# Antibody Fv variants against competence protein ComFB

The surface this antibody Fv covers on ComFB, a competence protein from Gammaproteobacteria, is mostly helical, with hydrophobic patches set among charged side chains and bordered by loops. All structures and binding effects described here are computed predictions, not experimental findings.

Target: MDFTSIHNYYEHLVIDYLQTDVIPRVNNKSGVEDRSTDFFLDVACYALSKLPSRYMRHEIDMAFYMEQDERIQMVSVVKKTVDEAVEFITENFNKDERYE

Starting design: VH: EVQLVESGGGLVQPGGSLRLSCAASGFIIKLLPMNWVRQAPGKGLEWVGEIKGELLGSTTHYAESVKGRFTISRDDSKNSLYLQMNSLKTEDTAVYYCARGLVGGVPFFYEEYVREPWGQGTTVTVSS VL: DIVMTQTPLSLSVTPGQPASISCKSSQSLLDILGLTNLNWVLQKPGQSPQRLIYEVSYRDSGVPDRFSGSGSGTDFTLKISRVEAEDVGVYYCMQSLKGRTFGQGTKLEIK

Co-folded model of the target and the binder:
Amino acid sequence: MDFTSIHNYYEHLVIDYLQTDVIPRVNNKSGVEDRSTDFFLDVACYALSKLPSRYMRHEIDMAFYMEQDERIQMVSVVKKTVDEAVEFITENFNKDERYE
Amino acid sequence: EVQLVESGGGLVQPGGSLRLSCAASGFIIKLLPMNWVRQAPGKGLEWVGEIKGELLGSTTHYAESVKGRFTISRDDSKNSLYLQMNSLKTEDTAVYYCARGLVGGVPFFYEEYVREPWGQGTTVTVSS
Amino acid sequence: DIVMTQTPLSLSVTPGQPASISCKSSQSLLDILGLTNLNWVLQKPGQSPQRLIYEVSYRDSGVPDRFSGSGSGTDFTLKISRVEAEDVGVYYCMQSLKGRTFGQGTKLEIK
Repeated sequence: MDFTSIHNYYEHLVIDYLQTDVIPRVNNKSGVEDRSTDFFLDVACYALSKLPSRYMRHEIDMAFYMEQDERIQMVSVVKKTVDEAVEFITENFNKDERYE
Repeated sequence: EVQLVESGGGLVQPGGSLRLSCAASGFIIKLLPMNWVRQAPGKGLEWVGEIKGELLGSTTHYAESVKGRFTISRDDSKNSLYLQMNSLKTEDTAVYYCARGLVGGVPFFYEEYVREPWGQGTTVTVSS
Repeated sequence: DIVMTQTPLSLSVTPGQPASISCKSSQSLLDILGLTNLNWVLQKPGQSPQRLIYEVSYRDSGVPDRFSGSGSGTDFTLKISRVEAEDVGVYYCMQSLKGRTFGQGTKLEIK
């Protein structure tokens, strides 16, 4: 049994959102201390715990089974969920020394 | 302000080695994917390789033309990206750029996409 | 390796006229997210390259709307509806699915 060919679509969306928007936006603020890798991993874990699972084996499965409107809706949910996770983890920043 | 500044270029003989540096400011270099791209005199752009961000295990990937000879690394304490070039050939003569990202972003995450900055380049000349 | 083929390699355009650049990939650029990893990069004379368009048709911040990208499968097109003097430079398509591969470049000049 080979699980390396199984992909979680939401996991890929979360990582893409973190790299293209969240990390640059969170760490590009003047007067705010930059967050480390552990912070963004906790954001990812928290967000993924609140997202449904969507497993696929191949890119063709995406093209065959998913309409563009569904992709847009999934992207919107990811954006909202990750942004809420950033707020949650940020509020707990002073309580958790591993971020420092 | 996000900036990337390459250095370390110069003249080297075939078979020699050279290490290029890319100093990053305005972001933590290990968090985001970084790339090296080169441009031979009068020629087009050629991707050299990437190092992924720490969230993706900092894995590296290389173009076939440089695989086994070039190594990409980072130094977190200096917020810098490096390209170690060994067994240099005359066809490695180029301007070398570092660039952040060079990935397709999911277009629906934001209204204004964050720019993918490039450095100004550093020149490597390999000749006898 | 994914091969990217651009045509034409050179364009000379009268200001105000349209321009069109074709790019073909040796294989599909569709990724697991359902996105097509086709980008357009411009290098103006004496400058570092910069991305213009990502995911086939999405303009980067600050790119004028006279630039448009289109295509599907393995065939892609960059169009400039009305070429201006500041549009001169070399245009590259670039795949970002497996590593990165640039096309040969298309040099745009003003007549």

Binder residues carry H: or L: for the heavy or light chain, and target residues have no prefix. Numbering is sequential along each chain. The starting design is the current lead until a variant outranks it.

## Step 1: H:L31A/L:G34A

H:L31 in CDR-H1 lies against I23, T37 and F40, while L:G34 in CDR-L1 grazes R71. With alanine at both, the modelled interface deteriorates sharply, and the Fv cannot be placed reliably. Lost hydrophobic packing is a plausible cause, though the two mutations cannot be separated.

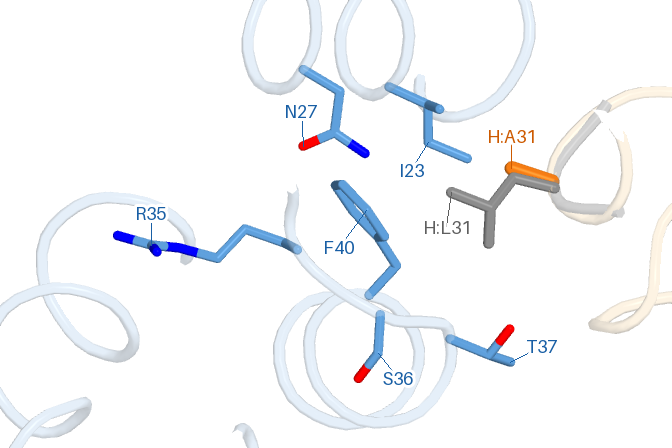
H:L31A overlaid on the lead's pose, with the old side chain gray, the new one orange and target residues, including I23, T37 and F40, blue. Dashes in these pictures mark polar contacts in a single prediction; some don't hold up in repeat predictions, and the text doesn't count them.

## Step 2: H:V103K

Lysine replaces a CDR-H3 valine that has no stable target contact. The modelled interface deteriorates, and the pose becomes uncertain. Contacts do not explain this; a long, charged side chain may disturb the loop.

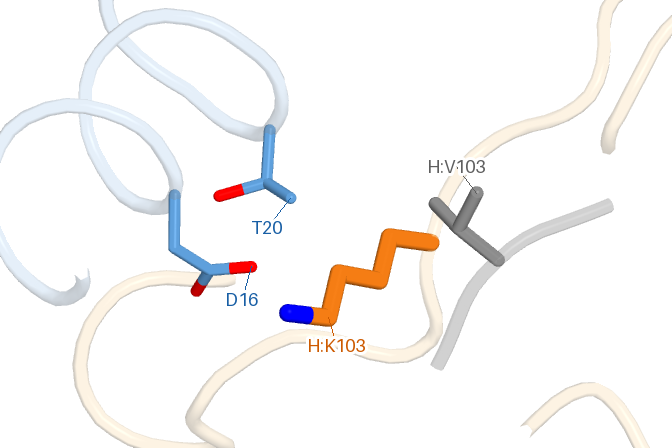
H:V103K with D16 and T20.

## Step 3: H:E111S

H:E111, another CDR-H3 residue without a steady partner on the target, becomes serine. The result is a large deterioration of the modelled interface, with no dependable pose and no lost contact to account for it.

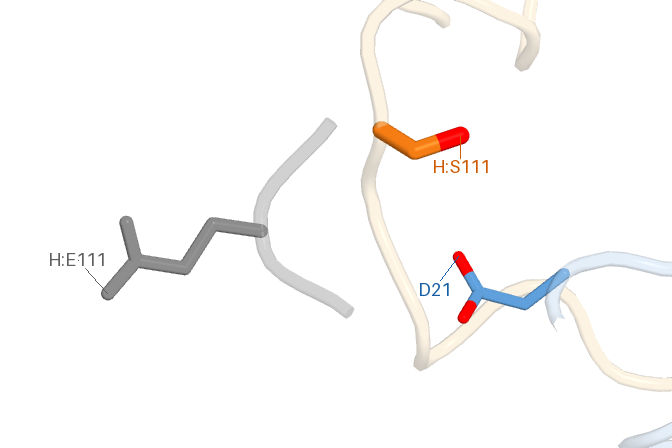
H:E111S overlaid on the lead's pose, with D21.

## Step 4: H:V114S

H:V114 in CDR-H3 rests on P24. With serine here, the modelled interface deteriorates severely. No clear pose emerges, and this version of the loop may rely on nonpolar contact with the proline ring.

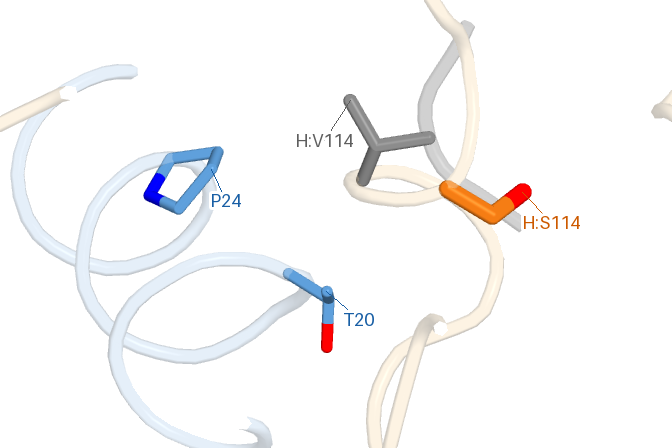
H:V114S overlaid on the lead's pose, with T20 and P24.

## Step 5: L:D31N

This mutation removes the charge from a CDR-L1 aspartate that just brushes E59. The modelled interface deteriorates greatly, leaving the docking unresolved. So marginal a contact does not explain the loss.

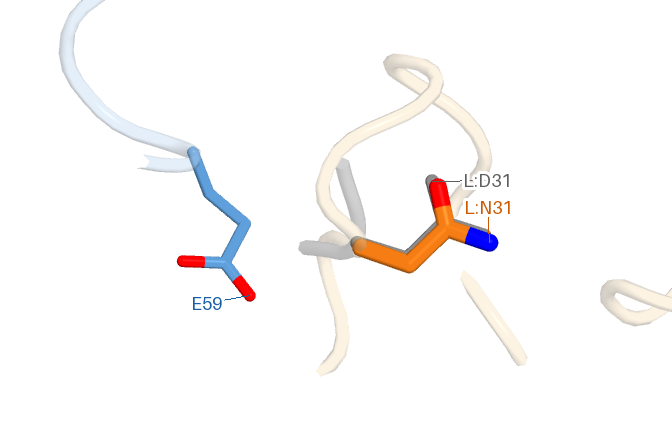
L:D31N overlaid on the lead's pose, with E59.

## Step 6: H:L31N

The leucine against I23, T37 and F40 becomes asparagine, similar in size but polar. The modelled interface deteriorates steeply, and no trustworthy pose remains. An amide is costly to bury without hydrogen-bond partners, so this patch probably needs a substantial hydrophobic side chain, consistent with step 1.

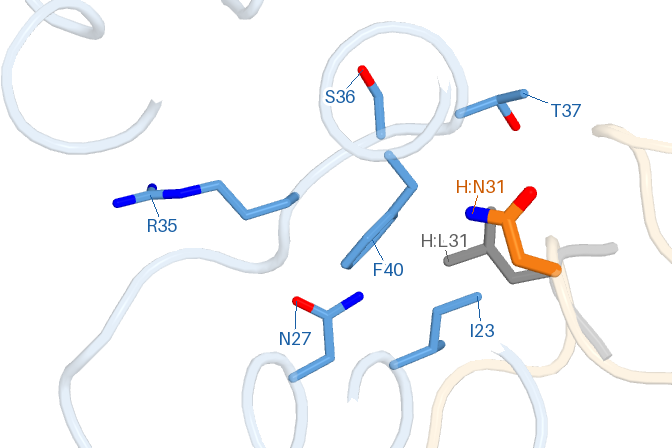
H:L31N overlaid on the lead's pose, with I23, T37 and F40.

## Step 7: H:L32Y/L:D31N

Tyrosine replaces H:L32, which contacts Q19 and I23 from CDR-H1, and L:D31 beside E59 becomes asparagine. The modelled interface deteriorates heavily, without a settled pose. Since L:D31N does this alone, we learn little about the tyrosine.

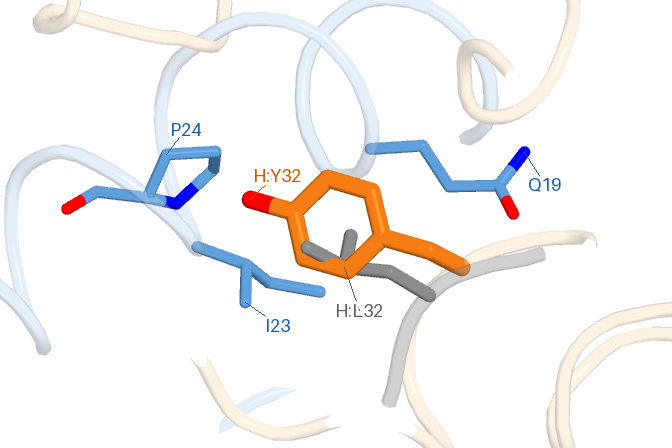
H:L32Y overlaid on the lead's pose, with Q19, I23 and P24.

## Step 8: H:E54L/L:G34E

H:E54 in CDR-H2 sits against T37 and hydrogen-bonds to it, and L:G34 skims R71. With leucine and glutamate in their places, the modelled interface deteriorates sharply and the placement is unreliable. Leucine cannot keep that hydrogen bond, but both variants replacing L:G34 fare badly, so the glycine may matter too.

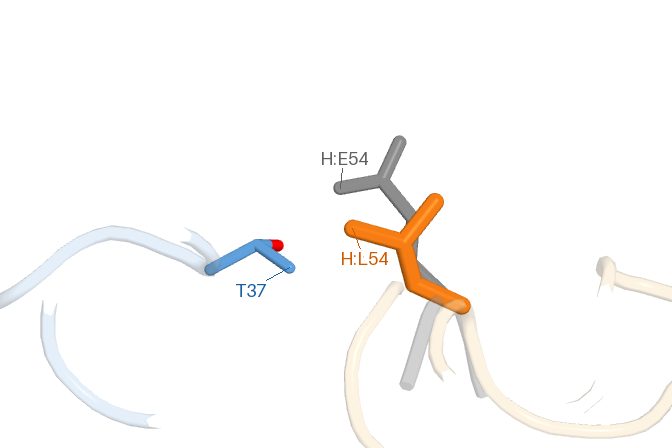
H:E54L overlaid on the lead's pose, with T37.

## Step 9: H:F108W/H:Y110R

Two CDR-H3 aromatics change: H:F108, which touches I72, and H:Y110, which lies over T20 and D21. The modelled interface improves, and this variant becomes the current lead.

H:W108 spans Q68, I72 and V75, while H:R110 sits against D21. Broader packing or a positive charge near the aspartate could be responsible. The gain comes despite lost contacts between H:L55 and L18, H:F109 and D16, and H:V114 and P24.

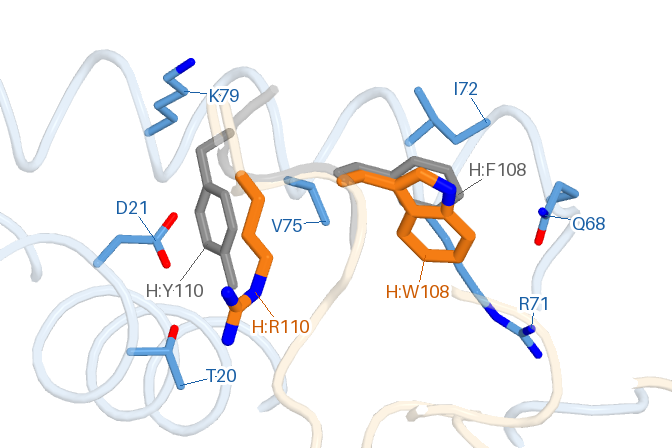
H:F108W/H:Y110R with T20, D21, Q68, I72 and V75.

## Step 10: H:W108E

Glutamate replaces the tryptophan covering Q68, I72 and V75. The modelled interface improves again, so the current lead now carries H:E108 and H:R110. The glutamate forms a salt bridge with R71, suggesting that charge pairing is worth more here than aromatic bulk.

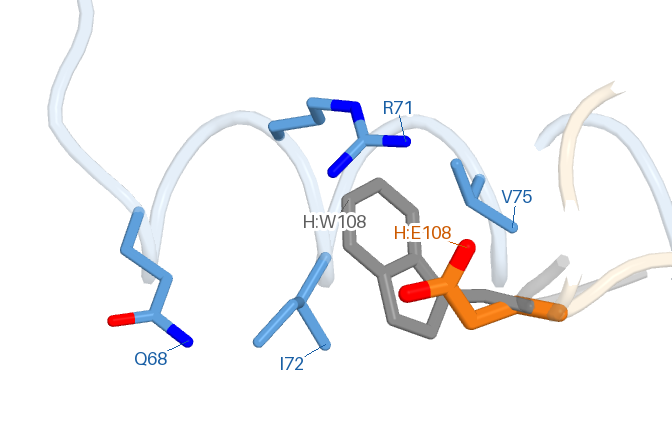
H:W108E with Q68, R71, I72 and V75.

## Step 11: H:K30Q/H:P33Q

In CDR-H1, H:K30 grazes T37 and H:P33 leans on Q19. Glutamine at both leaves the modelled interface essentially unchanged, and the current lead stands. Each glutamine only brushes its predecessor's partner, so neither original side chain appears essential.

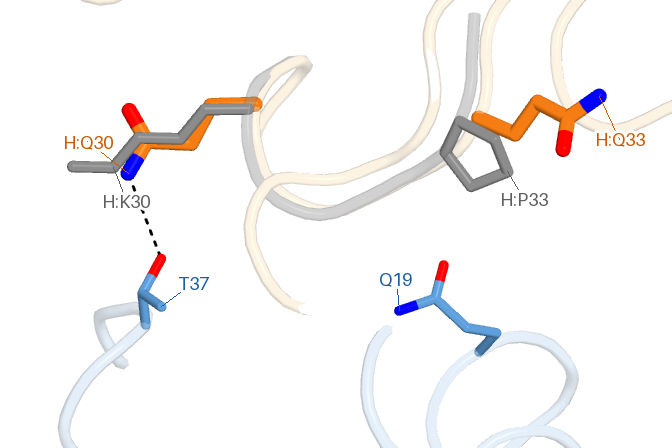
H:K30Q/H:P33Q with Q19 and T37.

## Step 12: H:P107W/H:R110Q

Tryptophan replaces H:P107, a CDR-H3 residue with no lasting target contact, and glutamine replaces H:R110, now resting on T20. The modelled interface deteriorates severely.

H:W107 nevertheless contacts L13, D16, Y17, V75 and V78 and hydrogen-bonds to D16, while H:Y113 reaches P24 and R25. However, H:Q110 merely grazes D21, H:P33 stops packing against Q19, and H:V106 loses its packing and backbone hydrogen bond with D16. The tryptophan meets the patch used by H:F109 and may rearrange the loop, though losing the arginine could also contribute.

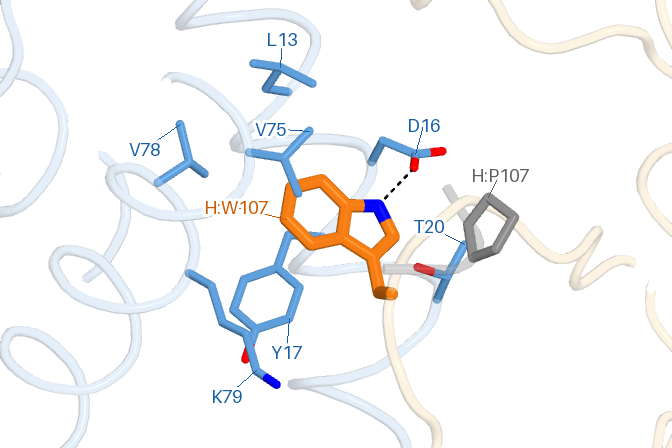
H:P107W with L13, D16, Y17, V75 and V78, the lead overlaid on the variant's pose.

## Step 13: H:I28Y/L:D31N

H:I28 in CDR-H1 contacts D34, and L:D31 has no steady contact in the current lead. With tyrosine and asparagine, the modelled interface holds level, and neither is kept. H:Y28 lies along N27, E33 and D34 and hydrogen-bonds to the E33 backbone, while L:N31 brushes E59. The damage in step 5 therefore seems to depend on the surrounding sequence.

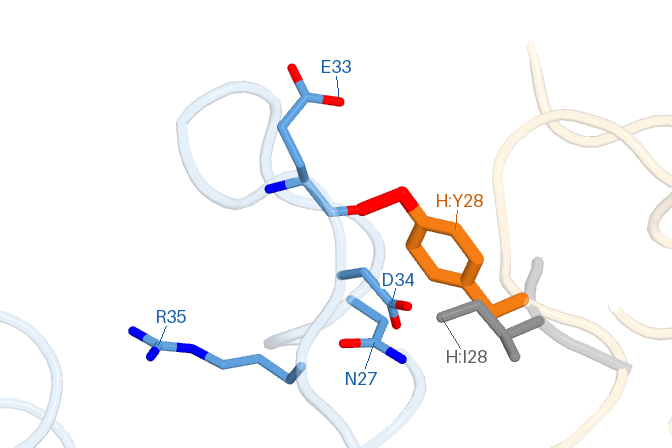
H:I28Y with N27, E33, D34 and R35.

## Step 14: H:E111S/H:V114S

H:E111 now makes a salt bridge with K79, whereas H:V114 has no regular target partner. When both become serine, the modelled interface improves, and the pair joins the current lead.

H:S111 hydrogen-bonds to D21 and H:S114 to the T20 backbone. H:E108 also gains contact with V75, and H:Y113 with P24 and R25. Small hydroxyl side chains may let the loop settle against the helix. Each mutation alone is very damaging in the starting design, so the benefit presumably depends on their pairing, on the changes at H:108 and H:110, or both.

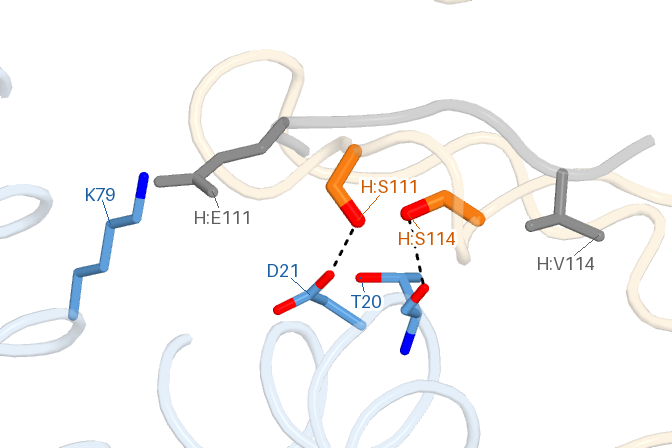
H:E111S/H:V114S with T20, D21 and K79.

## Step 15: H:I28T/L:D31N

Threonine replaces the isoleucine on D34, and asparagine the aspartate grazing E59. There is little change in the modelled interface, so the current lead stays. H:T28 hydrogen-bonds to D34, apparently an even trade for packing, and L:N31 still only skims E59.

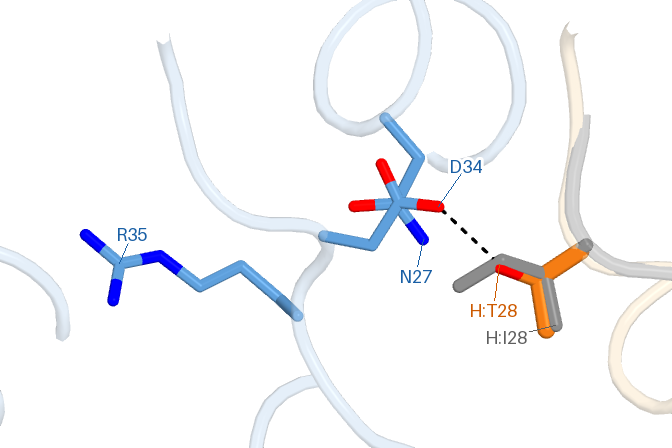
H:I28T with N27, D34 and R35.

## Step 16: H:E108Y/H:R110F

Aromatics replace H:E108, which rests on V75, and H:R110, which lightly touches T20. The modelled interface deteriorates greatly, with no reliable pose to inspect. The lost charges may matter more than their direct contacts suggest, but neither mutation can be singled out.

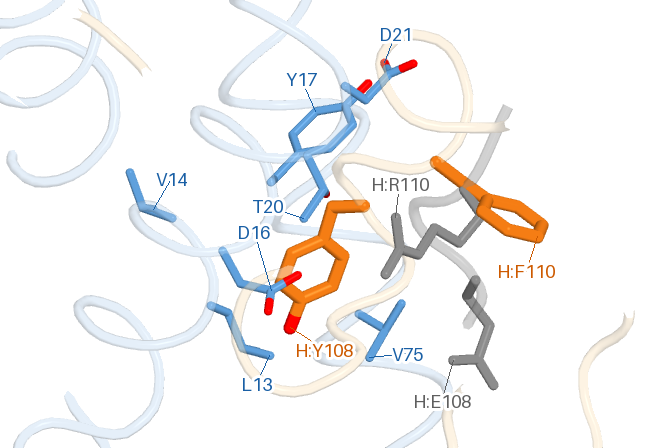
H:E108Y/H:R110F overlaid on the lead's pose, with Y17, T20, D21 and V75.

## Step 17: H:I28T

The isoleucine against D34 becomes threonine, this time alone. The modelled interface is about the same, and the mutation is not carried forward. The hydrogen bond to D34 reappears, suggesting that polar and nonpolar contact serve similarly here.

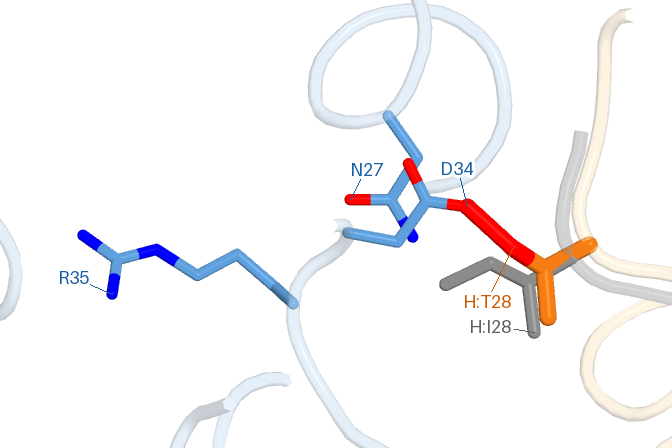
H:I28T alongside N27, D34 and R35.

## The top-ranked design

The step 14 variant ranks highest, carrying H:F108E/H:Y110R/H:E111S/H:V114S, all in CDR-H3. Its modelled interface is greatly improved over the start and is predicted with confidence.

Final design: VH: EVQLVESGGGLVQPGGSLRLSCAASGFIIKLLPMNWVRQAPGKGLEWVGEIKGELLGSTTHYAESVKGRFTISRDDSKNSLYLQMNSLKTEDTAVYYCARGLVGGVPEFRSEYSREPWGQGTTVTVSS VL: DIVMTQTPLSLSVTPGQPASISCKSSQSLLDILGLTNLNWVLQKPGQSPQRLIYEVSYRDSGVPDRFSGSGSGTDFTLKISRVEAEDVGVYYCMQSLKGRTFGQGTKLEIK

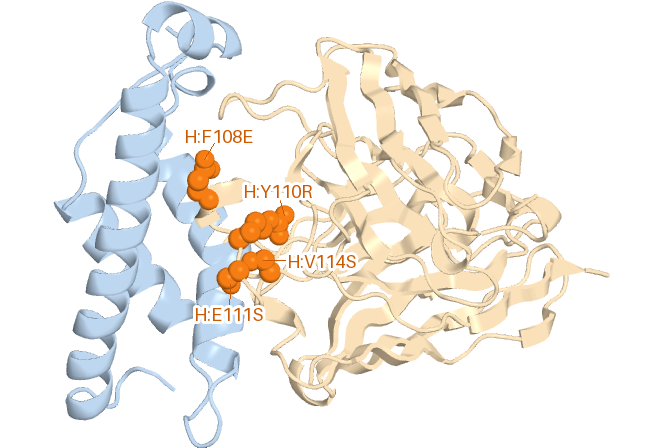
The final complex, with ComFB pale blue, the Fv pale orange and the side chains that differ from the start as orange spheres.

## What ComFB wants from a binder

The predictions favor hydrophobic side chains on the helices. H:F109 covers L13, Y17, V75 and V78; H:L31, H:L32 and H:L55 share the surface around I23, T37, F40 and L41; and L:I32 and L:L33 sit around Y9 and H12. Backbone hydrogen bonds tie H:V106 to D16 and L:L33 to Y9. Of these positions, only H:L31 is tested alone, so the others' roles are inferred from contacts.

Around H:F109, the predictions favor polar residues in combination: glutamate at H:108, arginine at H:110, and serines at H:111 and H:114 that hydrogen-bond to D21 and the T20 backbone. Position H:28 is permissive.

They disfavor a polar replacement for H:L31 and lysine at H:103. Paired mutations also caution against replacing L:G34, adding bulk at H:107, or putting aromatics at both H:108 and H:110. Preferences at L:31, H:111 and H:114 shift with the rest of the sequence, so mutations there are best judged in the design that will carry them.